# Side-chain edits in an antibody Fv directed at a HicB-like antitoxin

The starting design is an antibody Fv modelled against a bacterial HicB-like antitoxin domain-containing protein, where it sits across a helix and the neighbouring loops. All structures and binding outcomes described here are computer predictions, not measurements.

Target sequence: MKTLNDYMKMSYRMEIVEDKDEGGYVVSYPDLPGCITCGKTIEDAVVNAVDAKKAWIEAALEEGIEIHEPDNLEDYLQMSSTFLHC

Starting design: VH: QVQLVQSGAEVKKPGASVKVSCKASGYTSTAANVNWMRQAPGQGLEWMGWIWVAKDSTKYADKFQGRVTFTLDTSISTAYMELSRLRSDDTAVYYCARRDLLDRAREYWGQGTLVTVSS VL: DVVMTQSPLSLPVTLGQPASISCRSSQSLLNDNGNNSLHWYLQKPGQSPQLLIYKASNRASGVPDRFSGSGSGTDFTLKISRVEAEDVGVYYCMQYRQFPFTFGQGTKLEIK

Computed backbone of the complex, before any changes:
Amino acid sequence: MKTLNDYMKMSYRMEIVEDKDEGGYVVSYPDLPGCITCGKTIEDAVVNAVDAKKAWIEAALEEGIEIHEPDNLEDYLQMSSTFLHC
Amino acid sequence: QVQLVQSGAEVKKPGASVKVSCKASGYTSTAANVNWMRQAPGQGLEWMGWIWVAKDSTKYADKFQGRVTFTLDTSISTAYMELSRLRSDDTAVYYCARRDLLDRAREYWGQGTLVTVSS
Amino acid sequence: DVVMTQSPLSLPVTLGQPASISCRSSQSLLNDNGNNSLHWYLQKPGQSPQLLIYKASNRASGVPDRFSGSGSGTDFTLKISRVEAEDVGVYYCMQYRQFPFTFGQGTKLEIK
Repeated sequence: MKTLNDYMKMSYRMEIVEDKDEGGYVVSYPDLPGCITCGKTIEDAVVNAVDAKKAWIEAALEEGIEIHEPDNLEDYLQMSSTFLHC
Repeated sequence: QVQLVQSGAEVKKPGASVKVSCKASGYTSTAANVNWMRQAPGQGLEWMGWIWVAKDSTKYADKFQGRVTFTLDTSISTAYMELSRLRSDDTAVYYCARRDLLDRAREYWGQGTLVTVSS
Repeated sequence: DVVMTQSPLSLPVTLGQPASISCRSSQSLLNDNGNNSLHWYLQKPGQSPQLLIYKASNRASGVPDRFSGSGSGTDFTLKISRVEAEDVGVYYCMQYRQFPFTFGQGTKLEIK
């Protein structure tokens, strides 16, 4: 049984979309259904998204909902023609 | 605010089935878990199971396995509970309750649906 | 199934006085994240239940601070520091540590 900390170490993709009509940014995790938040700036939205990931996973574990694991980061990076180092 | 409105009271004969609806208005989220409970007259609460909105996946209490089905119609934000092969001891008020995984401090309950099973 | 036992089952209280309700589980409710998988609900006369306390000790949104929850493992307590007329109803604890989720039998709080 994986723990909250185990899942928090996994590379879940973020999808960020600017809301031109209402302003701000919407962030979602494709592999965590319904884990969606927003912020006025990209920075705020990403901070809120990390908090939302933690809350989502904690609640899912408590409710007994199955948590799908994300694709391996290396597999995702191979889909890109550019390799990055941070 | 989220409101949950359930379908009206039902009177059924033993052996029949009942389908209770639970429509959400206001905020709708795929991170929601819809739980179903019942309460027999003068008695306490009994958990029947849940349906996970995002994946349409269900968990049923063993007592109801094989007789209960939870479904969703996400186009109208409505959850359904169908209980078959009704018995007189299924007479109860049936409740839906919805909690968003991202907002654990809030839980919304429907008004309840009385189902009476009598011959 | 995890059995939830409440005491007392009937609790007459004088307005303005404290009240205390006990909930005991047949198995530990402490989960792997260090949280207790226990909620408290209030069902006022003629109403649906409402969430009062989540995860043993956290007040739900809109719940007055005269309500508090405590305990860990198998023993839990709900306290009302000063009972108001609006607190009348049946109080339930519920465990969600393991399936099926189960409720206590209820504690009926009444004003003397």

Residues are numbered sequentially along each chain, not by an antibody scheme. Heavy-chain W52, L101 and L102 cover a largely nonpolar target patch that includes A55, W56, A59 and I65, while heavy-chain T30, A31, A54 and K55 meet the target loop at P33 and G34. The target's acidic E58, E62 and E63 face polar and basic groups, among them heavy-chain R99 and R104 and light-chain N35 and K55. Each mutant is compared with its parent, the best design up to that point.

## Heavy-chain T30Y

Heavy-chain T30, in CDR-H1, hydrogen-bonds to the backbone of target G34. With tyrosine in its place, predicted binding is reduced. The mutant cannot be placed reliably, so the cause is uncertain, but the ring may be too large to sit so near the target loop.

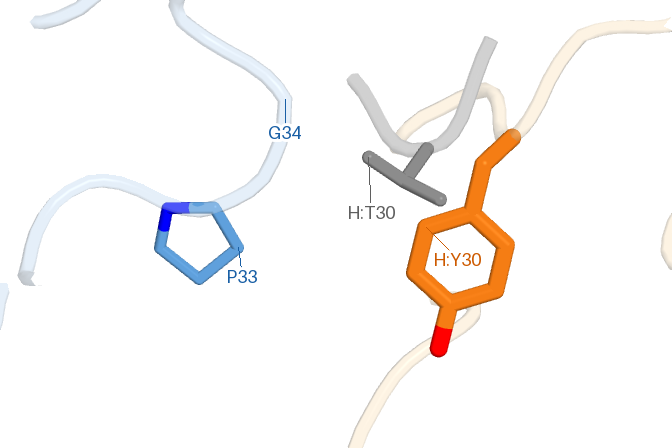
Heavy-chain T30Y is overlaid on the parent's pose near target P33 and G34, with the old side chain gray, the new one orange and target residues blue. The close-ups each come from a single predicted structure, whose polar contacts are dashed; a bond that most other predictions lack is treated as absent in the text.

## Heavy-chain L102Y

Tyrosine replaces heavy-chain L102, a CDR-H3 residue resting against target C35, A52, A55 and W56. Computed binding goes down. No dependable pose emerges, though a surface that accommodates leucine plausibly lacks room for a longer, rigid side chain.

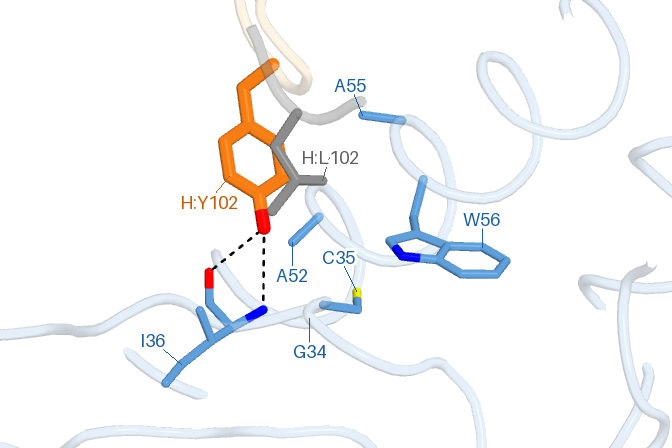
Heavy-chain L102Y is shown with target G34, C35, I36, A52, A55 and W56.

## Light-chain S37L

Light-chain S37, in CDR-L1, has no consistent contact with the target. Changing it to leucine greatly improves predicted binding, and the mutant becomes the parent. The leucine lies against target E62, and light-chain K55 gains a salt bridge to that glutamate, while heavy-chain L102 loses contact with target A52. Leucine probably fills a gap beside the glutamate's methylene groups and helps position its carboxylate.

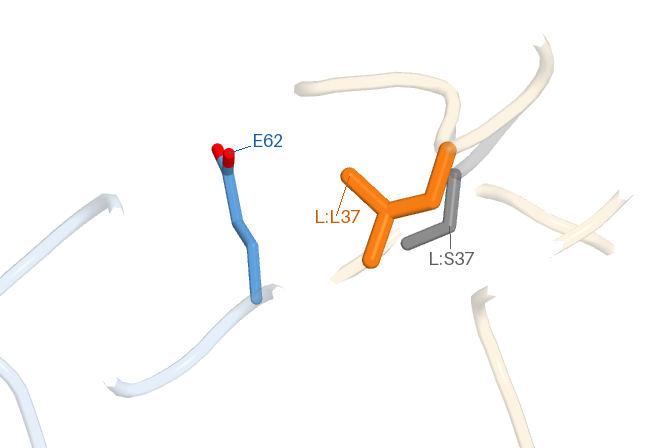
Light-chain S37L is shown beside target E62.

## Heavy-chain W52Y

Heavy-chain W52, which touches target W56 and I65 from CDR-H2, becomes tyrosine. The mutant is predicted to bind better and is carried forward. Tyrosine keeps those contacts, leans on target P33, and hydrogen-bonds to the P33 backbone and to W56. Elsewhere, heavy-chain K55 gains a salt bridge to target E66, and heavy-chain T30 loses its hydrogen bond. The likely advantage is a ring that preserves packing while its hydroxyl reaches polar partners.

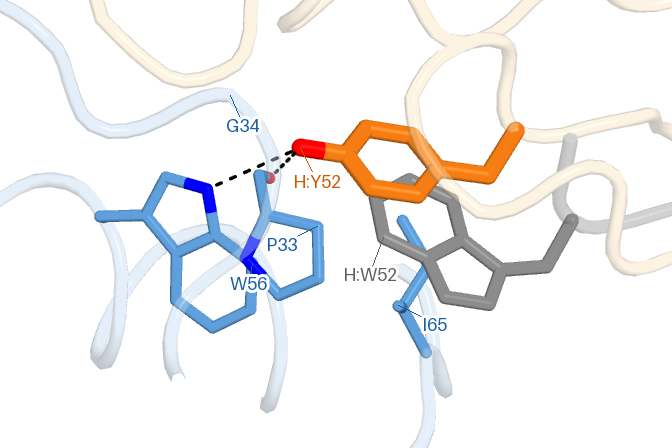
Heavy-chain W52Y is shown among target P33, G34, W56 and I65.

## Heavy-chain L101Y

In CDR-H3, heavy-chain L101 nestles among target W56, A59, A60 and I65. With tyrosine there, computed binding goes down sharply. The model settles on no clear arrangement, but a bulky ring with a polar tip probably fits this nonpolar hollow poorly.

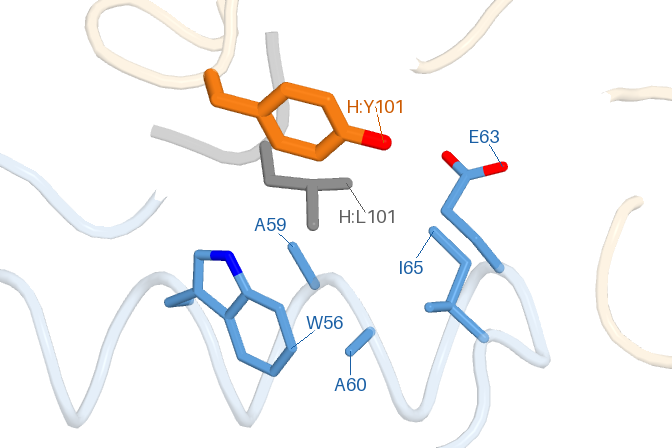
Heavy-chain L101Y is overlaid on the parent's pose with target W56, A59, A60, E63 and I65.

## Light-chain L37K

Lysine replaces light-chain L37, which lies against target E62. Predicted binding is greatly reduced, and the mutant's contacts cannot be assigned with confidence. A positive charge might seem suited to a neighbouring glutamate, but leucine's advantage over both serine and lysine suggests that this position needs nonpolar bulk.

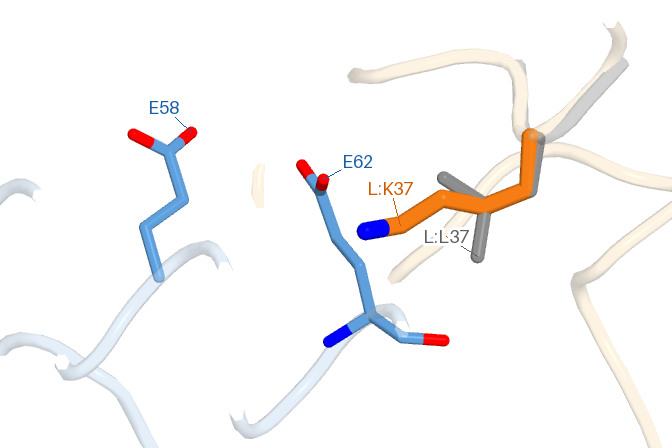
Light-chain L37K is overlaid on the parent's pose near target E58 and E62.

## Heavy-chain W50Q + L101I + light-chain F99N

Heavy-chain W50 hydrogen-bonds to the backbone of target E63 and covers G64 and I65. Heavy-chain L101 occupies the nonpolar hollow, and light-chain F99 touches target G64. With glutamine, isoleucine and asparagine in their respective places, the mutant is predicted to bind much worse.

The glutamine only grazes target E63, the asparagine finds no stable partner, and the isoleucine trades target A60 for E63. Heavy-chain N33 and R104 also lose their polar links to E63. Removing the aromatic rings may loosen the hold on this region, although no edit can be blamed individually.

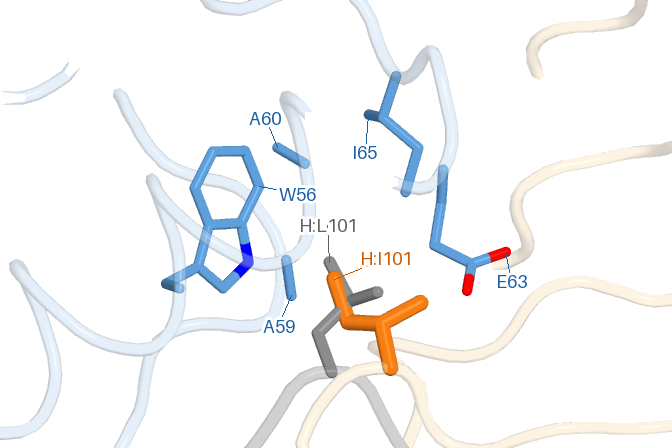
Heavy-chain L101I is shown with target W56, A59, A60, E63 and I65.

## Heavy-chain Y52P + A54R + light-chain F99R

Proline replaces heavy-chain Y52, which engages target P33, W56 and I65. Arginines replace heavy-chain A54, on target P33, and light-chain F99, on target G64. Computed binding falls steeply.

The proline makes no lasting contact, heavy-chain R54 meets target H68, and light-chain R99 merely brushes target E63 and G64. Heavy-chain N33 and W50 lose their hydrogen bonds to E63, and heavy-chain D56 comes close to the like-charged target E66. Together the edits appear to shift the binder on the target.

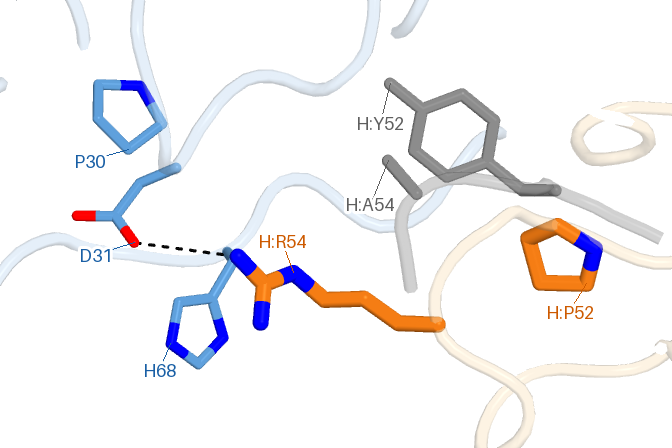
Heavy-chain Y52P + A54R is shown near target P30, D31 and H68, with the parent overlaid on the mutant's pose.

## Heavy-chain L101W

Heavy-chain L101, still against target W56, A59, A60 and I65, now becomes tryptophan. Predicted binding is strongly reduced. There is no trustworthy pose to inspect, but the agreement with tyrosine suggests that the hollow is too small for large aromatic groups.

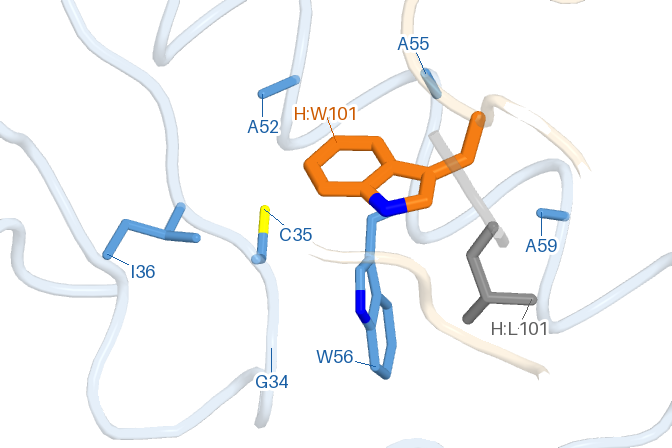
Heavy-chain L101W is shown with target G34, C35, I36, A52, A55, W56 and A59.

## Heavy-chain N33I + K55D + light-chain F101K

Heavy-chain N33 hydrogen-bonds to target E63 and touches I65, heavy-chain K55 touches target P33 and pairs with E66, and light-chain F101 only skims target E63. They become isoleucine, aspartate and lysine, respectively. Computed binding goes up, and this mutant becomes the parent.

The isoleucine rests on target E63 while the new lysine forms a salt bridge with it. The aspartate stays on target P33 without pairing with E66, and heavy-chain T30 regains its hydrogen bond and lies against target G34 and I36. A better match around E63 is a plausible explanation, but the contributions are not separated.

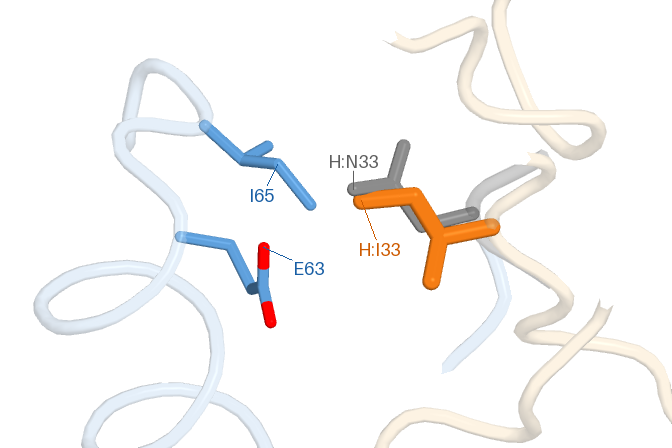
Heavy-chain N33I is shown beside target E63 and I65.

## Heavy-chain W50V

Valine replaces heavy-chain W50, which spans target E63, G64 and I65 and hydrogen-bonds to the E63 backbone. The mutant is predicted to bind worse. Valine makes no regular contact, and heavy-chain T30 loses its hold on target G34 and I36. New contacts from heavy-chain K59 to target G64 and from light-chain Y96 to target E63 apparently cannot replace the indole's broad face and hydrogen-bond donor.

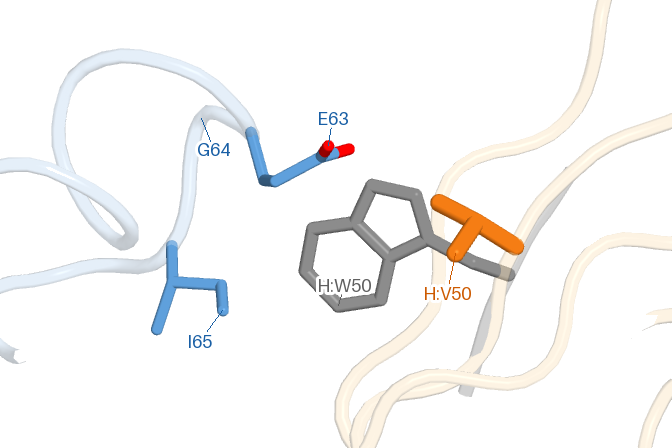
Heavy-chain W50V is shown with target E63, G64 and I65.

## Light-chain F99H

Light-chain F99, in CDR-L3, rests on target E63 in this parent. Histidine leaves predicted binding essentially unchanged, and the edit is not kept. The new ring hydrogen-bonds to the E63 backbone, which may roughly offset the lost packing.

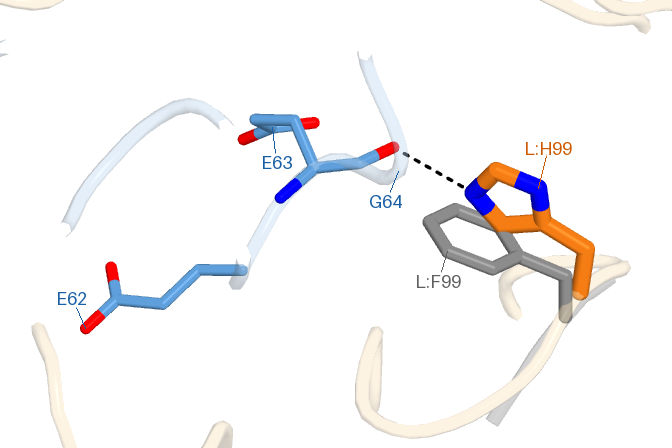
Light-chain F99H is shown near target E62, E63 and G64.

## Heavy-chain Y52I + light-chain N31H + N33S

Isoleucine replaces heavy-chain Y52, the hydrogen-bond partner of target P33 and W56. Histidine replaces light-chain N31, marginally in contact with target E62, and serine replaces light-chain N33, which touches target L4. Predicted binding is reduced.

The isoleucine retains only target I65, and heavy-chain W50 loses its hydrogen bond. The histidine meets target L61 and E62, and the serine hydrogen-bonds to E62. Losing the tyrosine may outweigh these light-chain gains, though its effect is not isolated.

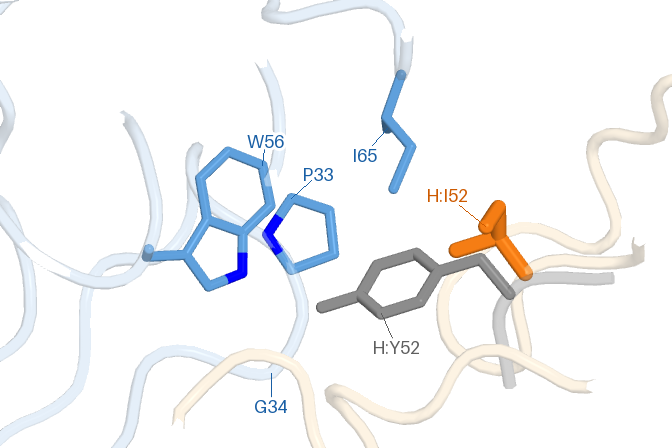
Heavy-chain Y52I is shown among target P33, G34, W56 and I65.

## Heavy-chain T30V

Heavy-chain T30, which hydrogen-bonds to target G34 and touches both it and I36, becomes valine. Computed binding stays about level, and threonine is retained. The similarly shaped valine preserves the packing without the hydrogen bond, suggesting that the hydroxyl adds little.

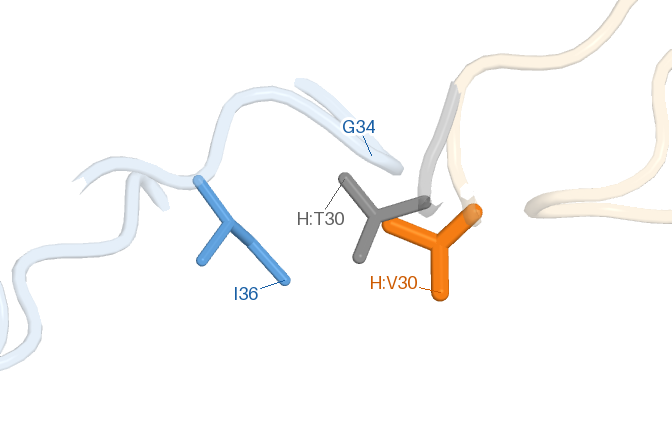
Heavy-chain T30V is shown beside target G34 and I36.

## Heavy-chain A31S + V34I + S57T

These conservative edits alter heavy-chain A31, which touches target G34, and heavy-chain V34 and S57, which have no persistent target contact. The mutant is predicted to bind about as well as the parent, which stays in place. Serine still meets G34 and the other new side chains remain unengaged, consistent with a largely undisturbed interface.

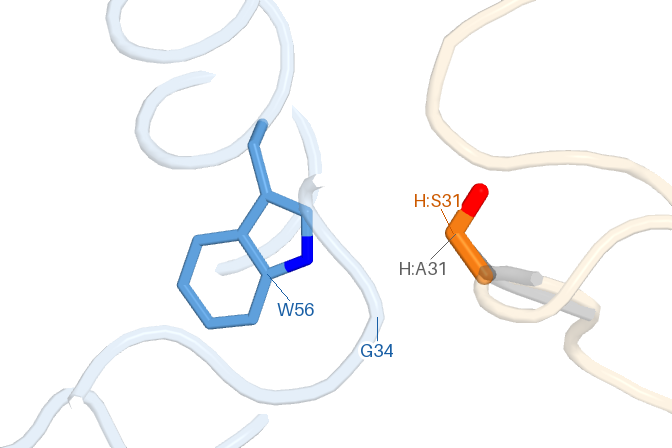
Heavy-chain A31S is shown with target G34 and W56.

## Heavy-chain T30N

Asparagine takes the place of heavy-chain T30 against target G34 and I36. Predicted binding is about the same, and the edit is not adopted. Asparagine makes only glancing contact with G34, so the position seems to contribute little, tolerating small side chains more readily than tyrosine.

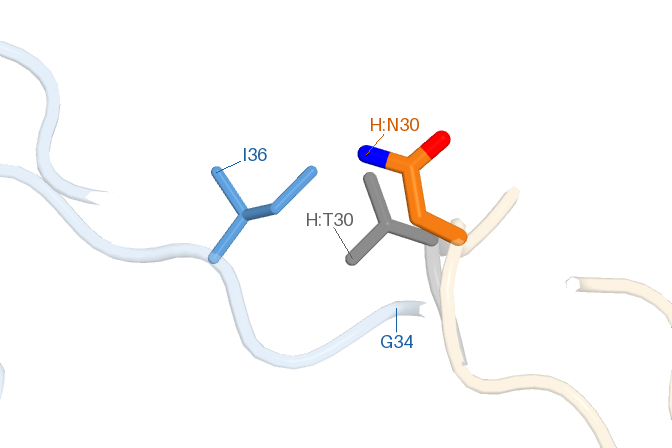
Heavy-chain T30N is shown beside target G34 and I36.

## Heavy-chain A31S + A54G + light-chain K101W

Heavy-chain A31 and A54 touch target G34 and P33, respectively, and light-chain K101 forms a salt bridge with target E63. With serine, glycine and tryptophan substituted, computed binding hardly moves, and the parent is kept.

Serine holds its contact, glycine scarcely reaches the loop, and tryptophan lies against E63, which light-chain F99 no longer touches. Heavy-chain R104 and light-chain K55 gain packing against target A59 and E62, respectively. Added packing may compensate for the lost salt bridge, which appears dispensable in this combination.

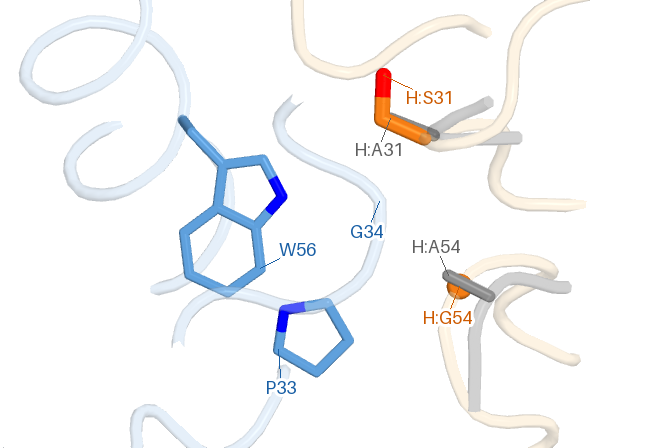
Heavy-chain A31S + A54G is shown with target P33, G34 and W56.

## The best design and what the target favors

The best design carries heavy-chain N33I + W52Y + K55D and light-chain S37L + F101K. It has a confidently modelled interface and is predicted to bind far better than the starting design.

Final design: VH: QVQLVQSGAEVKKPGASVKVSCKASGYTSTAAIVNWMRQAPGQGLEWMGWIYVADDSTKYADKFQGRVTFTLDTSISTAYMELSRLRSDDTAVYYCARRDLLDRAREYWGQGTLVTVSS VL: DVVMTQSPLSLPVTLGQPASISCRSSQSLLNDNGNNLLHWYLQKPGQSPQLLIYKASNRASGVPDRFSGSGSGTDFTLKISRVEAEDVGVYYCMQYRQFPKTFGQGTKLEIK

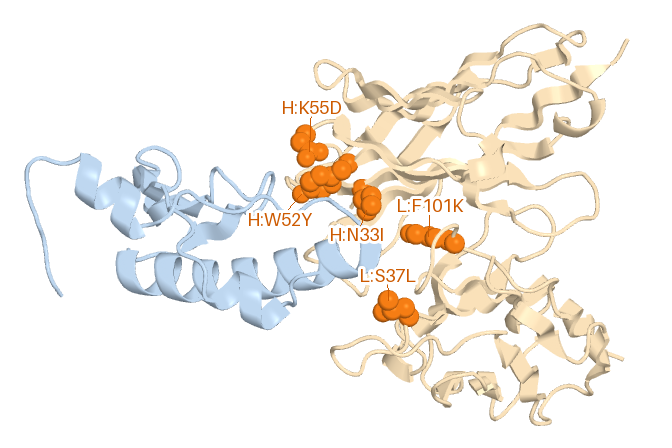
The whole final complex is shown with the target pale blue, the binder pale orange and the side chains that differ from the start as orange spheres.

On the nonpolar patch around target W56, the predictions favor leucine at heavy-chain 101 and 102. Aromatic residues are favored at its edges, where they can both pack and hydrogen-bond: heavy-chain Y52 at target P33 and W56, and heavy-chain W50 along target E63 to I65.

At the target's glutamates, the predictions favor nonpolar packing combined with a nearby positive charge. Light-chain L37 and K55 supply this for E62. Heavy-chain I33 and R99 and light-chain K101 do so for E63, although their individual importance is less certain. Heavy-chain 30 and 31 accept the small alternatives tried, and light-chain 99 accepts histidine as well as phenylalanine.

The predictions disfavor large aromatic side chains at heavy-chain 30, 101 and 102, serine or lysine at light-chain 37, and loss of the tryptophan at heavy-chain 50. On the evidence of combined edits only, they also disfavor removing the aromatic ring at heavy-chain 52.